The target was a GYD family protein from Pseudomonadota. Its binding site was a mostly helical surface, mixing charged and nonpolar residues, bordered by a strand.

Target sequence: MTTFVMVTRVSSDAARSPQSLELLEKRAMEQIRAECPDVKWVHSYALLGPYDYLDIFTAPDIETATKVSALIRTYGRAHSEIWAATNWSAFKEMLHGMPQAA

Starting design, a 69-residue minibinder: SMSREEYVEALEEFGRQLREAGLSPKSVKSLVNFFARRLAAAFEEGDEDLARQIVDNMRDLAEQLRRMQ

Computed backbone of the complex, before any changes:
Amino acid sequence: MTTFVMVTRVSSDAARSPQSLELLEKRAMEQIRAECPDVKWVHSYALLGPYDYLDIFTAPDIETATKVSALIRTYGRAHSEIWAATNWSAFKEMLHGMPQAA
Amino acid sequence: SMSREEYVEALEEFGRQLREAGLSPKSVKSLVNFFARRLAAAFEEGDEDLARQIVDNMRDLAEQLRRMQ
Repeated sequence: MTTFVMVTRVSSDAARSPQSLELLEKRAMEQIRAECPDVKWVHSYALLGPYDYLDIFTAPDIETATKVSALIRTYGRAHSEIWAATNWSAFKEMLHGMPQAA
Repeated sequence: SMSREEYVEALEEFGRQLREAGLSPKSVKSLVNFFARRLAAAFEEGDEDLARQIVDNMRDLAEQLRRMQ
């Protein structure tokens, strides 16, 4: 299981009303649950900036995370990007395990 | 509008790009099949805008995956 960060920017049409945003989110999540049952949501945030949402989820591989992004783009009427992430302590352990230049 | 042959070519190019991004053969096949089924459904409904959106998403996602490599 790998942690993924997804940033989402909704289309101007999707942002016309709170009801359409909620409907699009519901439809996208229904498809994600159906197509990607091994995904677990960790956090969701509304953003102030060039992206509208930040979501953190776990998935078994990049293939599954890519399907999540595709479903958000289609059913959420939104642009999305995904980034693989590792927690800071795990990253530091990886650095400590690296061989020295000899 | 795109022809069926052009959509097949888009799926083949997507598969090639995924292999270049380092995805396993199993992952490549699974993603190509996922998008192929969605394209087929769009064709059955006559929804050319959706079919084009799916092709554009394949291209954009393949590029995103290549940059992660």

The binder faced the site with its second and third helices. All structures and binding effects described here were predicted by computation, and none was measured.

## Mutant 1

Changing binder Leu31 to Phe, Leu65 to Ala and Met68 to Gly gave far poorer predicted binding than the starting design, the first incumbent. Leu31 had rested against target Glu63, Thr66 and Lys67, while Leu65 and Met68 had covered target Ile62. No reliable pose emerged. Crowding by the ring or exposure of Ile62 may have been responsible.

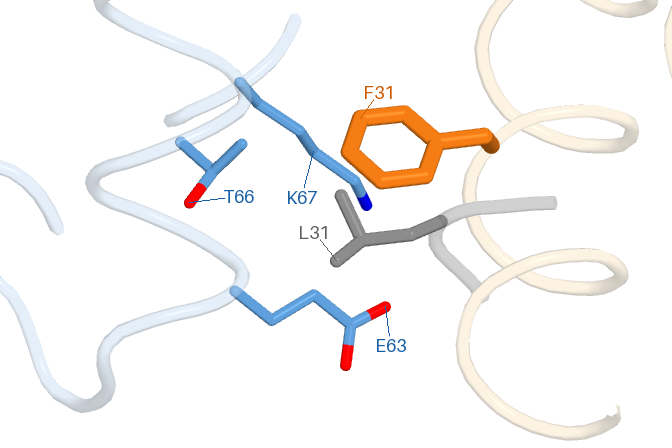
Leu31 to Phe beside target Glu63, Thr66 and Lys67, with the old side chain gray, the new one orange and target residues blue. Throughout, dashed lines are the polar contacts of just the one model drawn; the description keeps to bonds found in a majority of the models.

## Mutant 2

The mutant with Phe34 to Leu, Leu61 to Ile and Gln64 to Arg showed much poorer computed binding. Phe34 had lain against target Glu35, Lys67, Ala70 and Leu71, Leu61 against target Thr66, Ala70 and Arg73, and Gln64 along the target strand. The mutant could not be placed with confidence. Two mutations preserved nonpolar character, so altered shape or the new charge plausibly mattered.

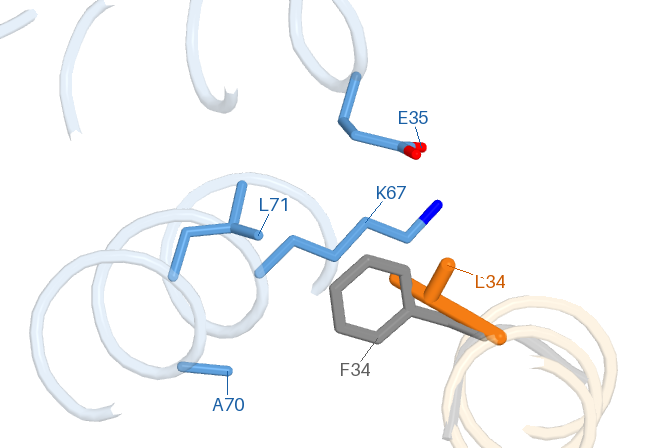
Phe34 to Leu, overlaid on the earlier pose, with target Glu35, Lys67, Ala70 and Leu71.

## Mutant 3

With Ser27 to Ala, Arg38 to Leu and Ala41 to Arg, predicted affinity rose, and this mutant became the incumbent. Arg38 had formed a salt bridge with target Glu35 and a hydrogen bond with target Tyr75. Leu38 instead packed against that tyrosine, while Arg41, at a previously unengaged position, took over the salt bridge and hydrogen-bonded to target Gln31.

Ala27 still touched target Glu63, without serine's hydrogen bond. Binder Ile54 gained contact with target Thr74, and binder Asn57 lost its hydrogen bond to target Arg73. Dividing packing and charge pairing between residues a helical turn apart may have helped, although no mutation was tested alone.

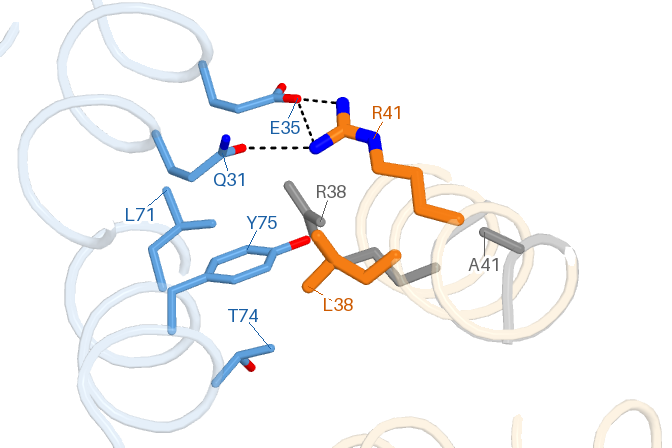
Arg38 to Leu and Ala41 to Arg, with target Gln31, Glu35 and Tyr75.

## Mutant 4

Mutating Leu38 to Pro, Leu61 to Ala and Gln64 to Met greatly weakened modelled binding relative to the incumbent. No dependable pose was found. Proline could have distorted the second helix opposite target Tyr75, alanine would cover less of target Thr66, Ala70 and Arg73, and methionine could not replace glutamine's hydrogen bond to the backbone of target Ile82.

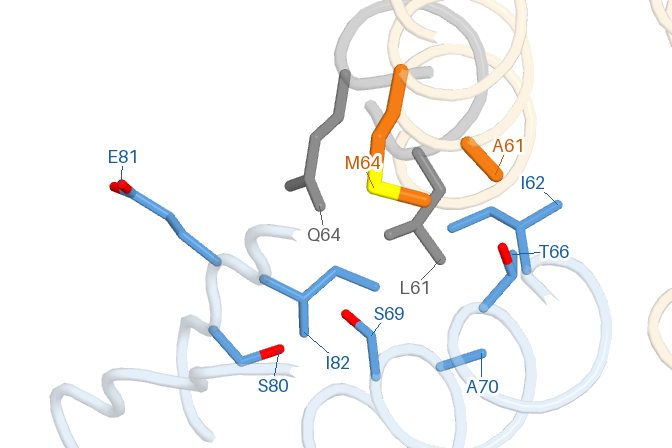
Gln64 to Met and Leu61 to Ala, with target Thr66, Ala70, Glu81 and Ile82.

## Mutant 5

Leu50 to Gln was predicted to leave the binder better able to bind, and was carried forward. Both side chains, on the third helix, packed against target Thr74, and binder Asn57 regained its hydrogen bond to target Arg73. The gain belonged to this single mutation, perhaps because a polar amide suited the rim of the interface while preserving the contact.

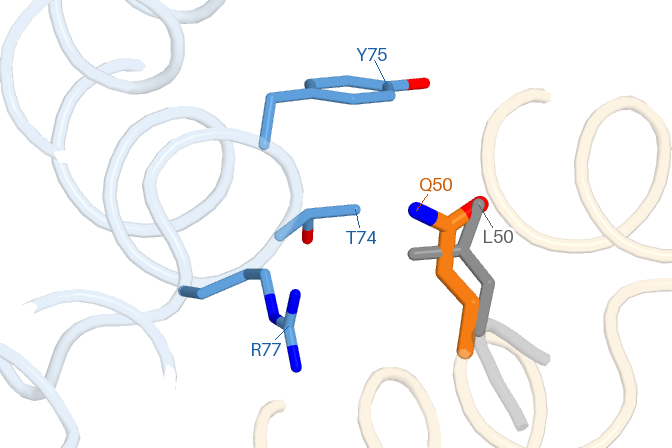
Leu50 to Gln, with target Thr74, Tyr75 and Arg77.

## Mutant 6

The net result of Ala27 to Gly, Ser30 to Tyr and Gln64 to Lys was far poorer predicted binding. Gly27 only grazed target Glu63, though Tyr30 packed there and kept the hydrogen bond to target Lys67. Lys64 lost the backbone bond to target Ile82 and brought positive charge near target Arg73, while binder Arg37 approached target Lys67. Repulsion probably contributed, as may reduced packing by binder Leu31 and Leu61.

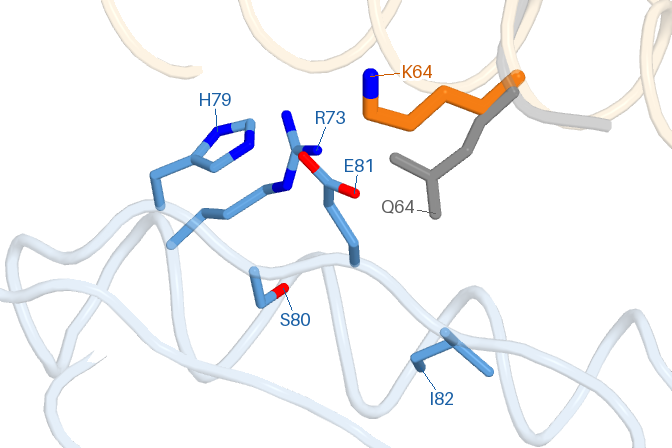
Gln64 to Lys, with target Arg73, Glu81 and Ile82.

## Mutant 7

The mutant carrying Gln17 to Ala, Leu18 to Ile and Asn57 to Ile showed poorer computed binding. Positions 17 and 18, on the first helix, made no lasting target contact before or after. Ile57 packed against target Ala70, Arg73 and Thr74 but gave up the hydrogen bond to Arg73, and binder Gln64 stopped packing against target Glu81. The added nonpolar contact apparently did not compensate, though effects within the binder remained possible.

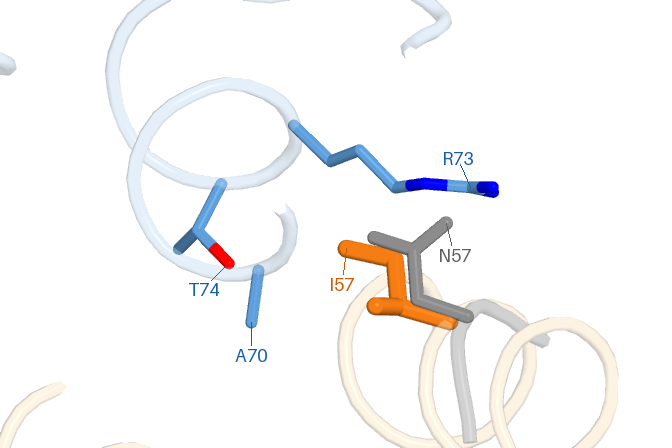
Asn57 to Ile, with target Ala70, Arg73 and Thr74.

## Mutant 8

With Arg37 to Lys, Arg52 to Leu and Met68 to Gln, expected affinity rose, and all three mutations entered the incumbent. Lys37 preserved a salt bridge with target Glu35, and position 52 stayed out of steady contact. Met68 had packed against target Ile62 and Ile82, whereas Gln68 hydrogen-bonded to the Ile82 backbone. An amide suits exposed strand backbone, making this a plausible but unisolated source of the gain.

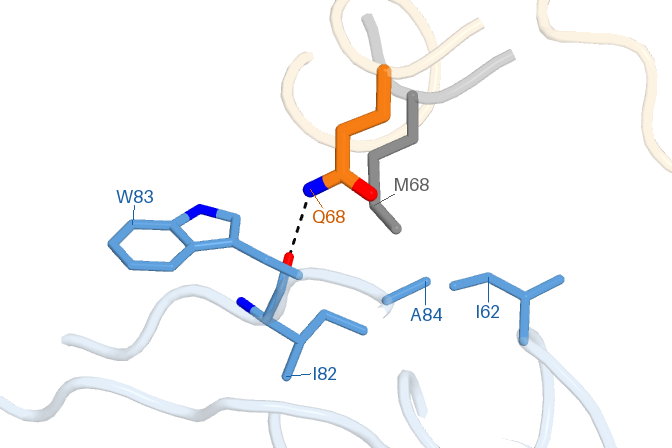
Met68 to Gln, with target Ile62, Ile82 and Trp83.

## Mutant 9

Mutating binder Leu31 to Gln, Leu61 to Gln and Gln64 to Leu sharply weakened predicted binding. Binder Gln31 hydrogen-bonded to the backbone of target Glu63, and Gln61 to target Thr66 and Arg73, but both packed less widely than the leucines. Leu64 lay against target Thr66, and neither it nor binder Gln68 bonded to target Ile82. The new hydrogen bonds seemingly could not repay burying polar groups and releasing the strand.

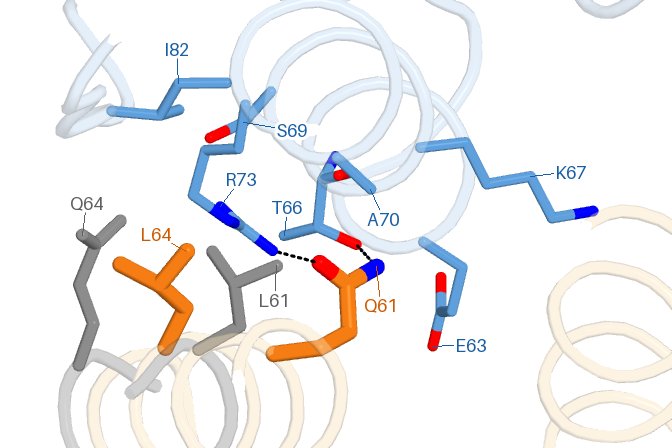
Leu61 to Gln and Gln64 to Leu, with target Thr66, Arg73 and Ile82.

## Mutant 10

Lys37 to Leu, Leu61 to Phe and Gln64 to Met were predicted to leave the binder far less able to bind. Leu37 lost the salt bridge to target Glu35, and Met64 touched target Ile82 without the backbone hydrogen bond. Phe61 kept leucine's contacts and added target Ser69, while binder Gln50 bonded to the backbone of target Thr74. The polar losses, or the ring's bulk, may have outweighed these additions.

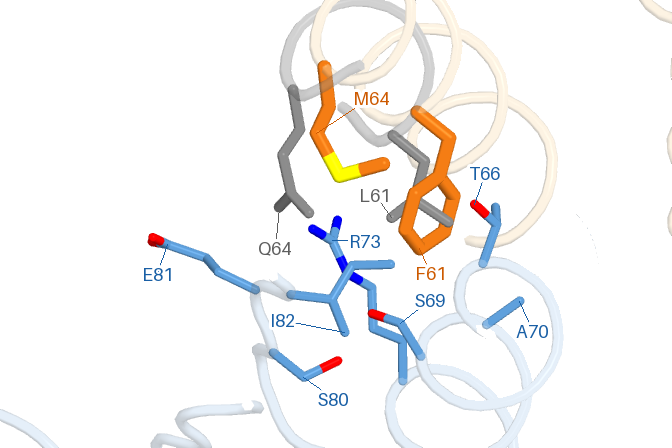
Leu61 to Phe and Gln64 to Met, with target Thr66, Ser69, Arg73 and Ile82.

## Mutant 11

Together, Leu38 to Ser, Arg41 to Ile and Gln50 to Ala gave much poorer modelled binding. In the incumbent, Leu38 had covered target Tyr75, Arg41 had engaged target Gln31 and Glu35, and Gln50 had touched target Thr74. The mutant's placement was uncertain, but shorter side chains and the missing charge likely undermined this end of the interface.

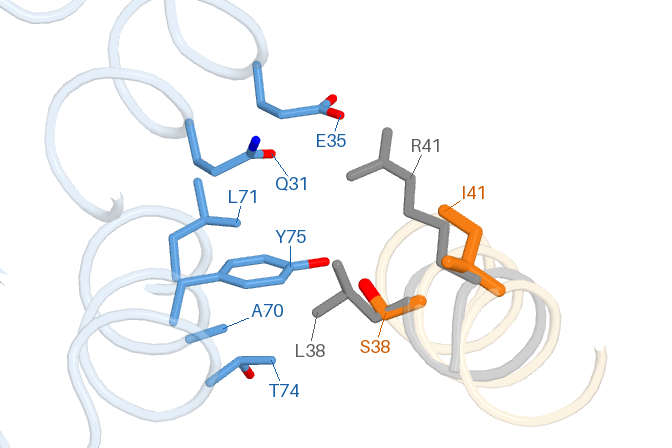
Leu38 to Ser and Arg41 to Ile, overlaid on the earlier pose, with target Gln31, Glu35 and Tyr75.

## Mutant 12

The Phe34 to Asn mutant showed far poorer predicted binding. The ring had spanned target Glu35, Lys67 and Leu71, and its replacement alone left no reliable pose. A small amide presumably could not cover the nonpolar surface formed by the leucine and the carbon stems of the two charged residues.

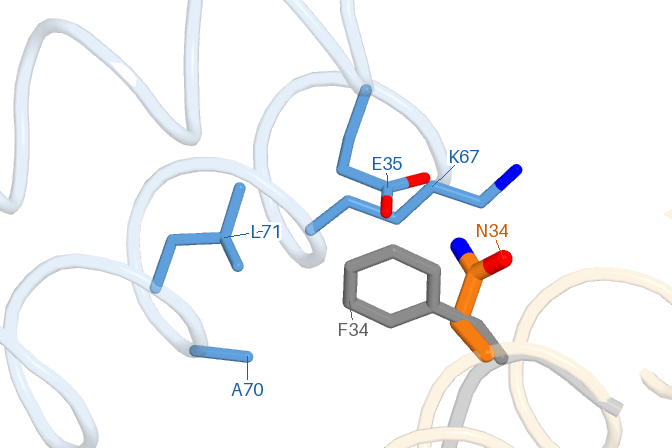
Phe34 to Asn, overlaid on the earlier pose, with target Glu35, Lys67, Ala70 and Leu71.

## Mutant 13

With Leu38 to Ile, Arg41 to Val and Leu61 to Phe, computed affinity fell. Ile38 and Val41 scarcely reached target Tyr75, and arginine's bonds to target Gln31 and Glu35 disappeared. Phe61 again added target Ser69, and binder Phe34, Gln50 and Gln68 also gained contacts. These apparently failed to offset the looser fit of the second helix.

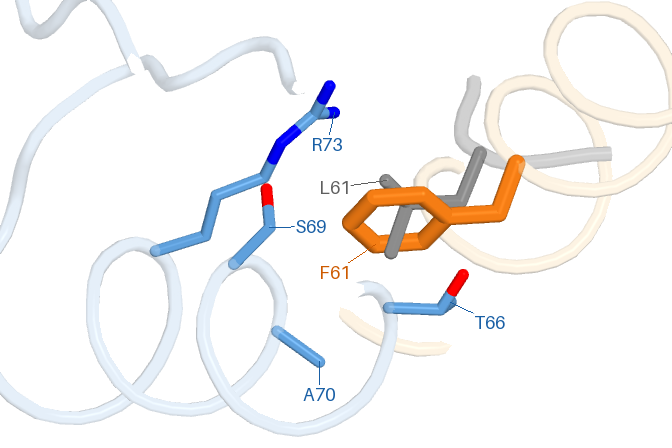
Leu61 to Phe, with target Thr66, Ser69, Ala70 and Arg73.

## Mutant 14

Mutating Pro25 to Asp, Ala27 to Ser and Leu61 to Asn greatly weakened predicted binding. Position 25 remained unengaged, while binder Ser27 and Ser30 hydrogen-bonded to target Glu63. Asn61 kept contact with target Thr66 but lost Ala70 and Arg73, and binder Asn57 shifted its hydrogen bond from target Arg73 to Thr74. Lost nonpolar packing at position 61 was a likely cause.

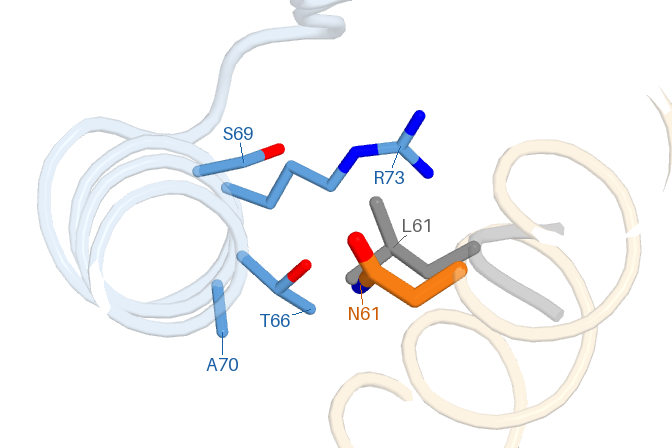
Leu61 to Asn, with target Thr66, Ser69, Ala70 and Arg73.

## Mutant 15

Phe34 to Asn, Phe35 to Leu and Leu65 to Asn left the binder much less able to bind in the prediction. Binder Phe35 had touched target Ala70, and Leu65 target Ile62. No trustworthy pose remained. Because Phe34 to Asn had done the same alone, the other mutations could not be judged.

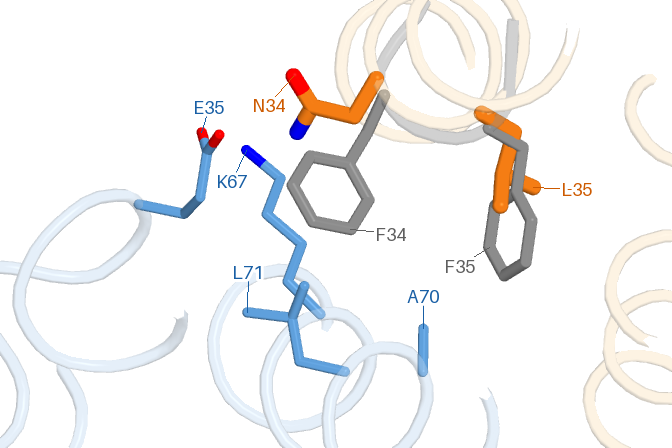
Phe34 to Asn and Phe35 to Leu, overlaid on the earlier pose, with target Glu35, Lys67, Ala70 and Leu71.

## Mutant 16

Asn57 to Asp left predicted binding essentially unaffected, and was not retained. Asp57 still packed against target Arg73, with a salt bridge replacing the hydrogen bond. Binder Asp60 already paired with that arginine, so a second negative charge may have added little.

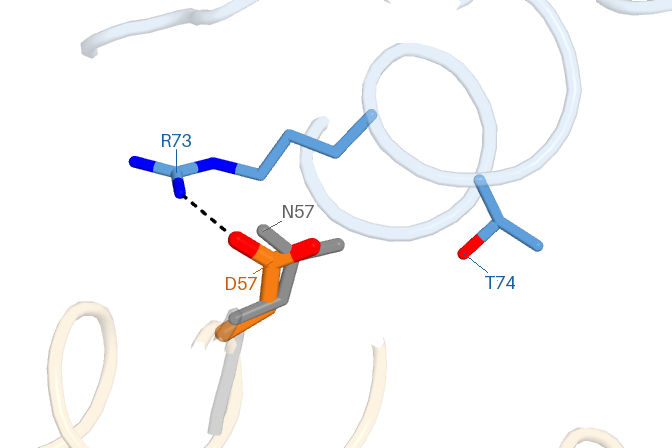
Asn57 to Asp, with target Arg73 and Thr74.

## Mutant 17

The mutant with Phe34 to Glu, Gln50 to Ile and Gln68 to Met showed far poorer computed binding. Its pose could not be established. Glu34 would remove the ring and put negative charge near target Glu35, and Met68 would forfeit the backbone bond to target Ile82. Any effect of Ile50 beside target Thr74 could not be separated.

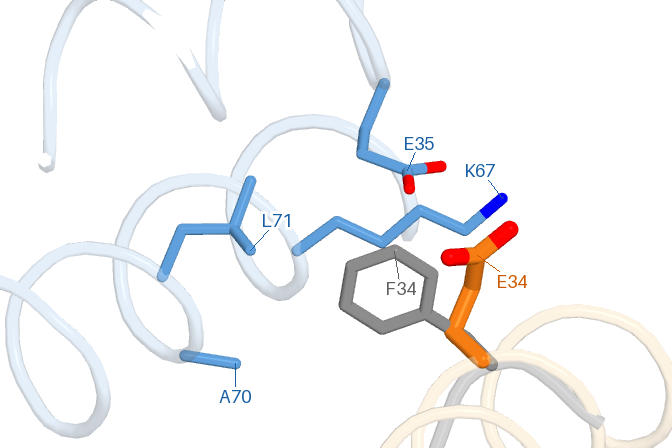
Phe34 to Glu, overlaid on the earlier pose, with target Glu35, Lys67, Ala70 and Leu71.

## Final design and target preferences

Mutant 8 was the best design overall, with a confidently modelled interface and far better predicted binding than the start. It carried Ser27 to Ala, Arg37 to Lys, Arg38 to Leu, Ala41 to Arg, Leu50 to Gln, Arg52 to Leu and Met68 to Gln.

Final sequence: SMSREEYVEALEEFGRQLREAGLSPKAVKSLVNFFAKLLARAFEEGDEDQALQIVDNMRDLAEQLRRQQ

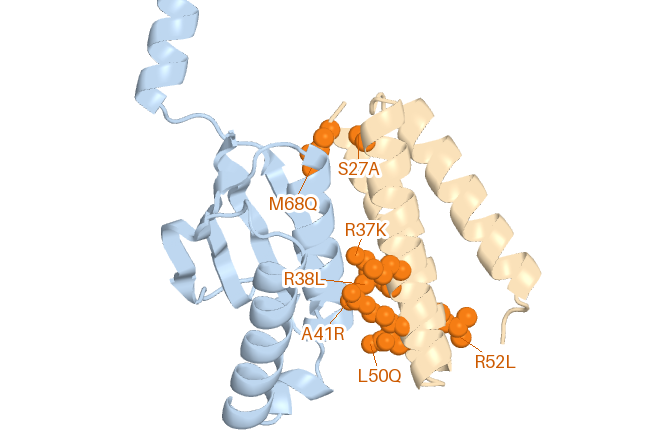
The final complex, with the target pale blue, the binder pale orange and side chains that differ from the start as orange spheres.

The predictions favored a nonpolar center of binder Leu31, Phe34, Phe35 and Leu61 over the target helix from Glu63 to Arg73, flanked by Leu38 on target Tyr75 and Leu65 on target Ile62. The evidence was most direct for Phe34. Every mutant replacing Leu61 fared worse, but each carried other mutations.

Around that center, they favored positive side chains at binder positions 37 and 41 facing target Glu35, and glutamine at 50 beside target Thr74. Asparagine or aspartate at 57 served alongside Asp60 against target Arg73, and glutamines at 64 and 68 held the backbone of target Ile82. They disfavored designs with small or polar residues in the center, positive charge near target Arg73, or extra packing gained at the expense of the surrounding hydrogen bonds and salt bridges.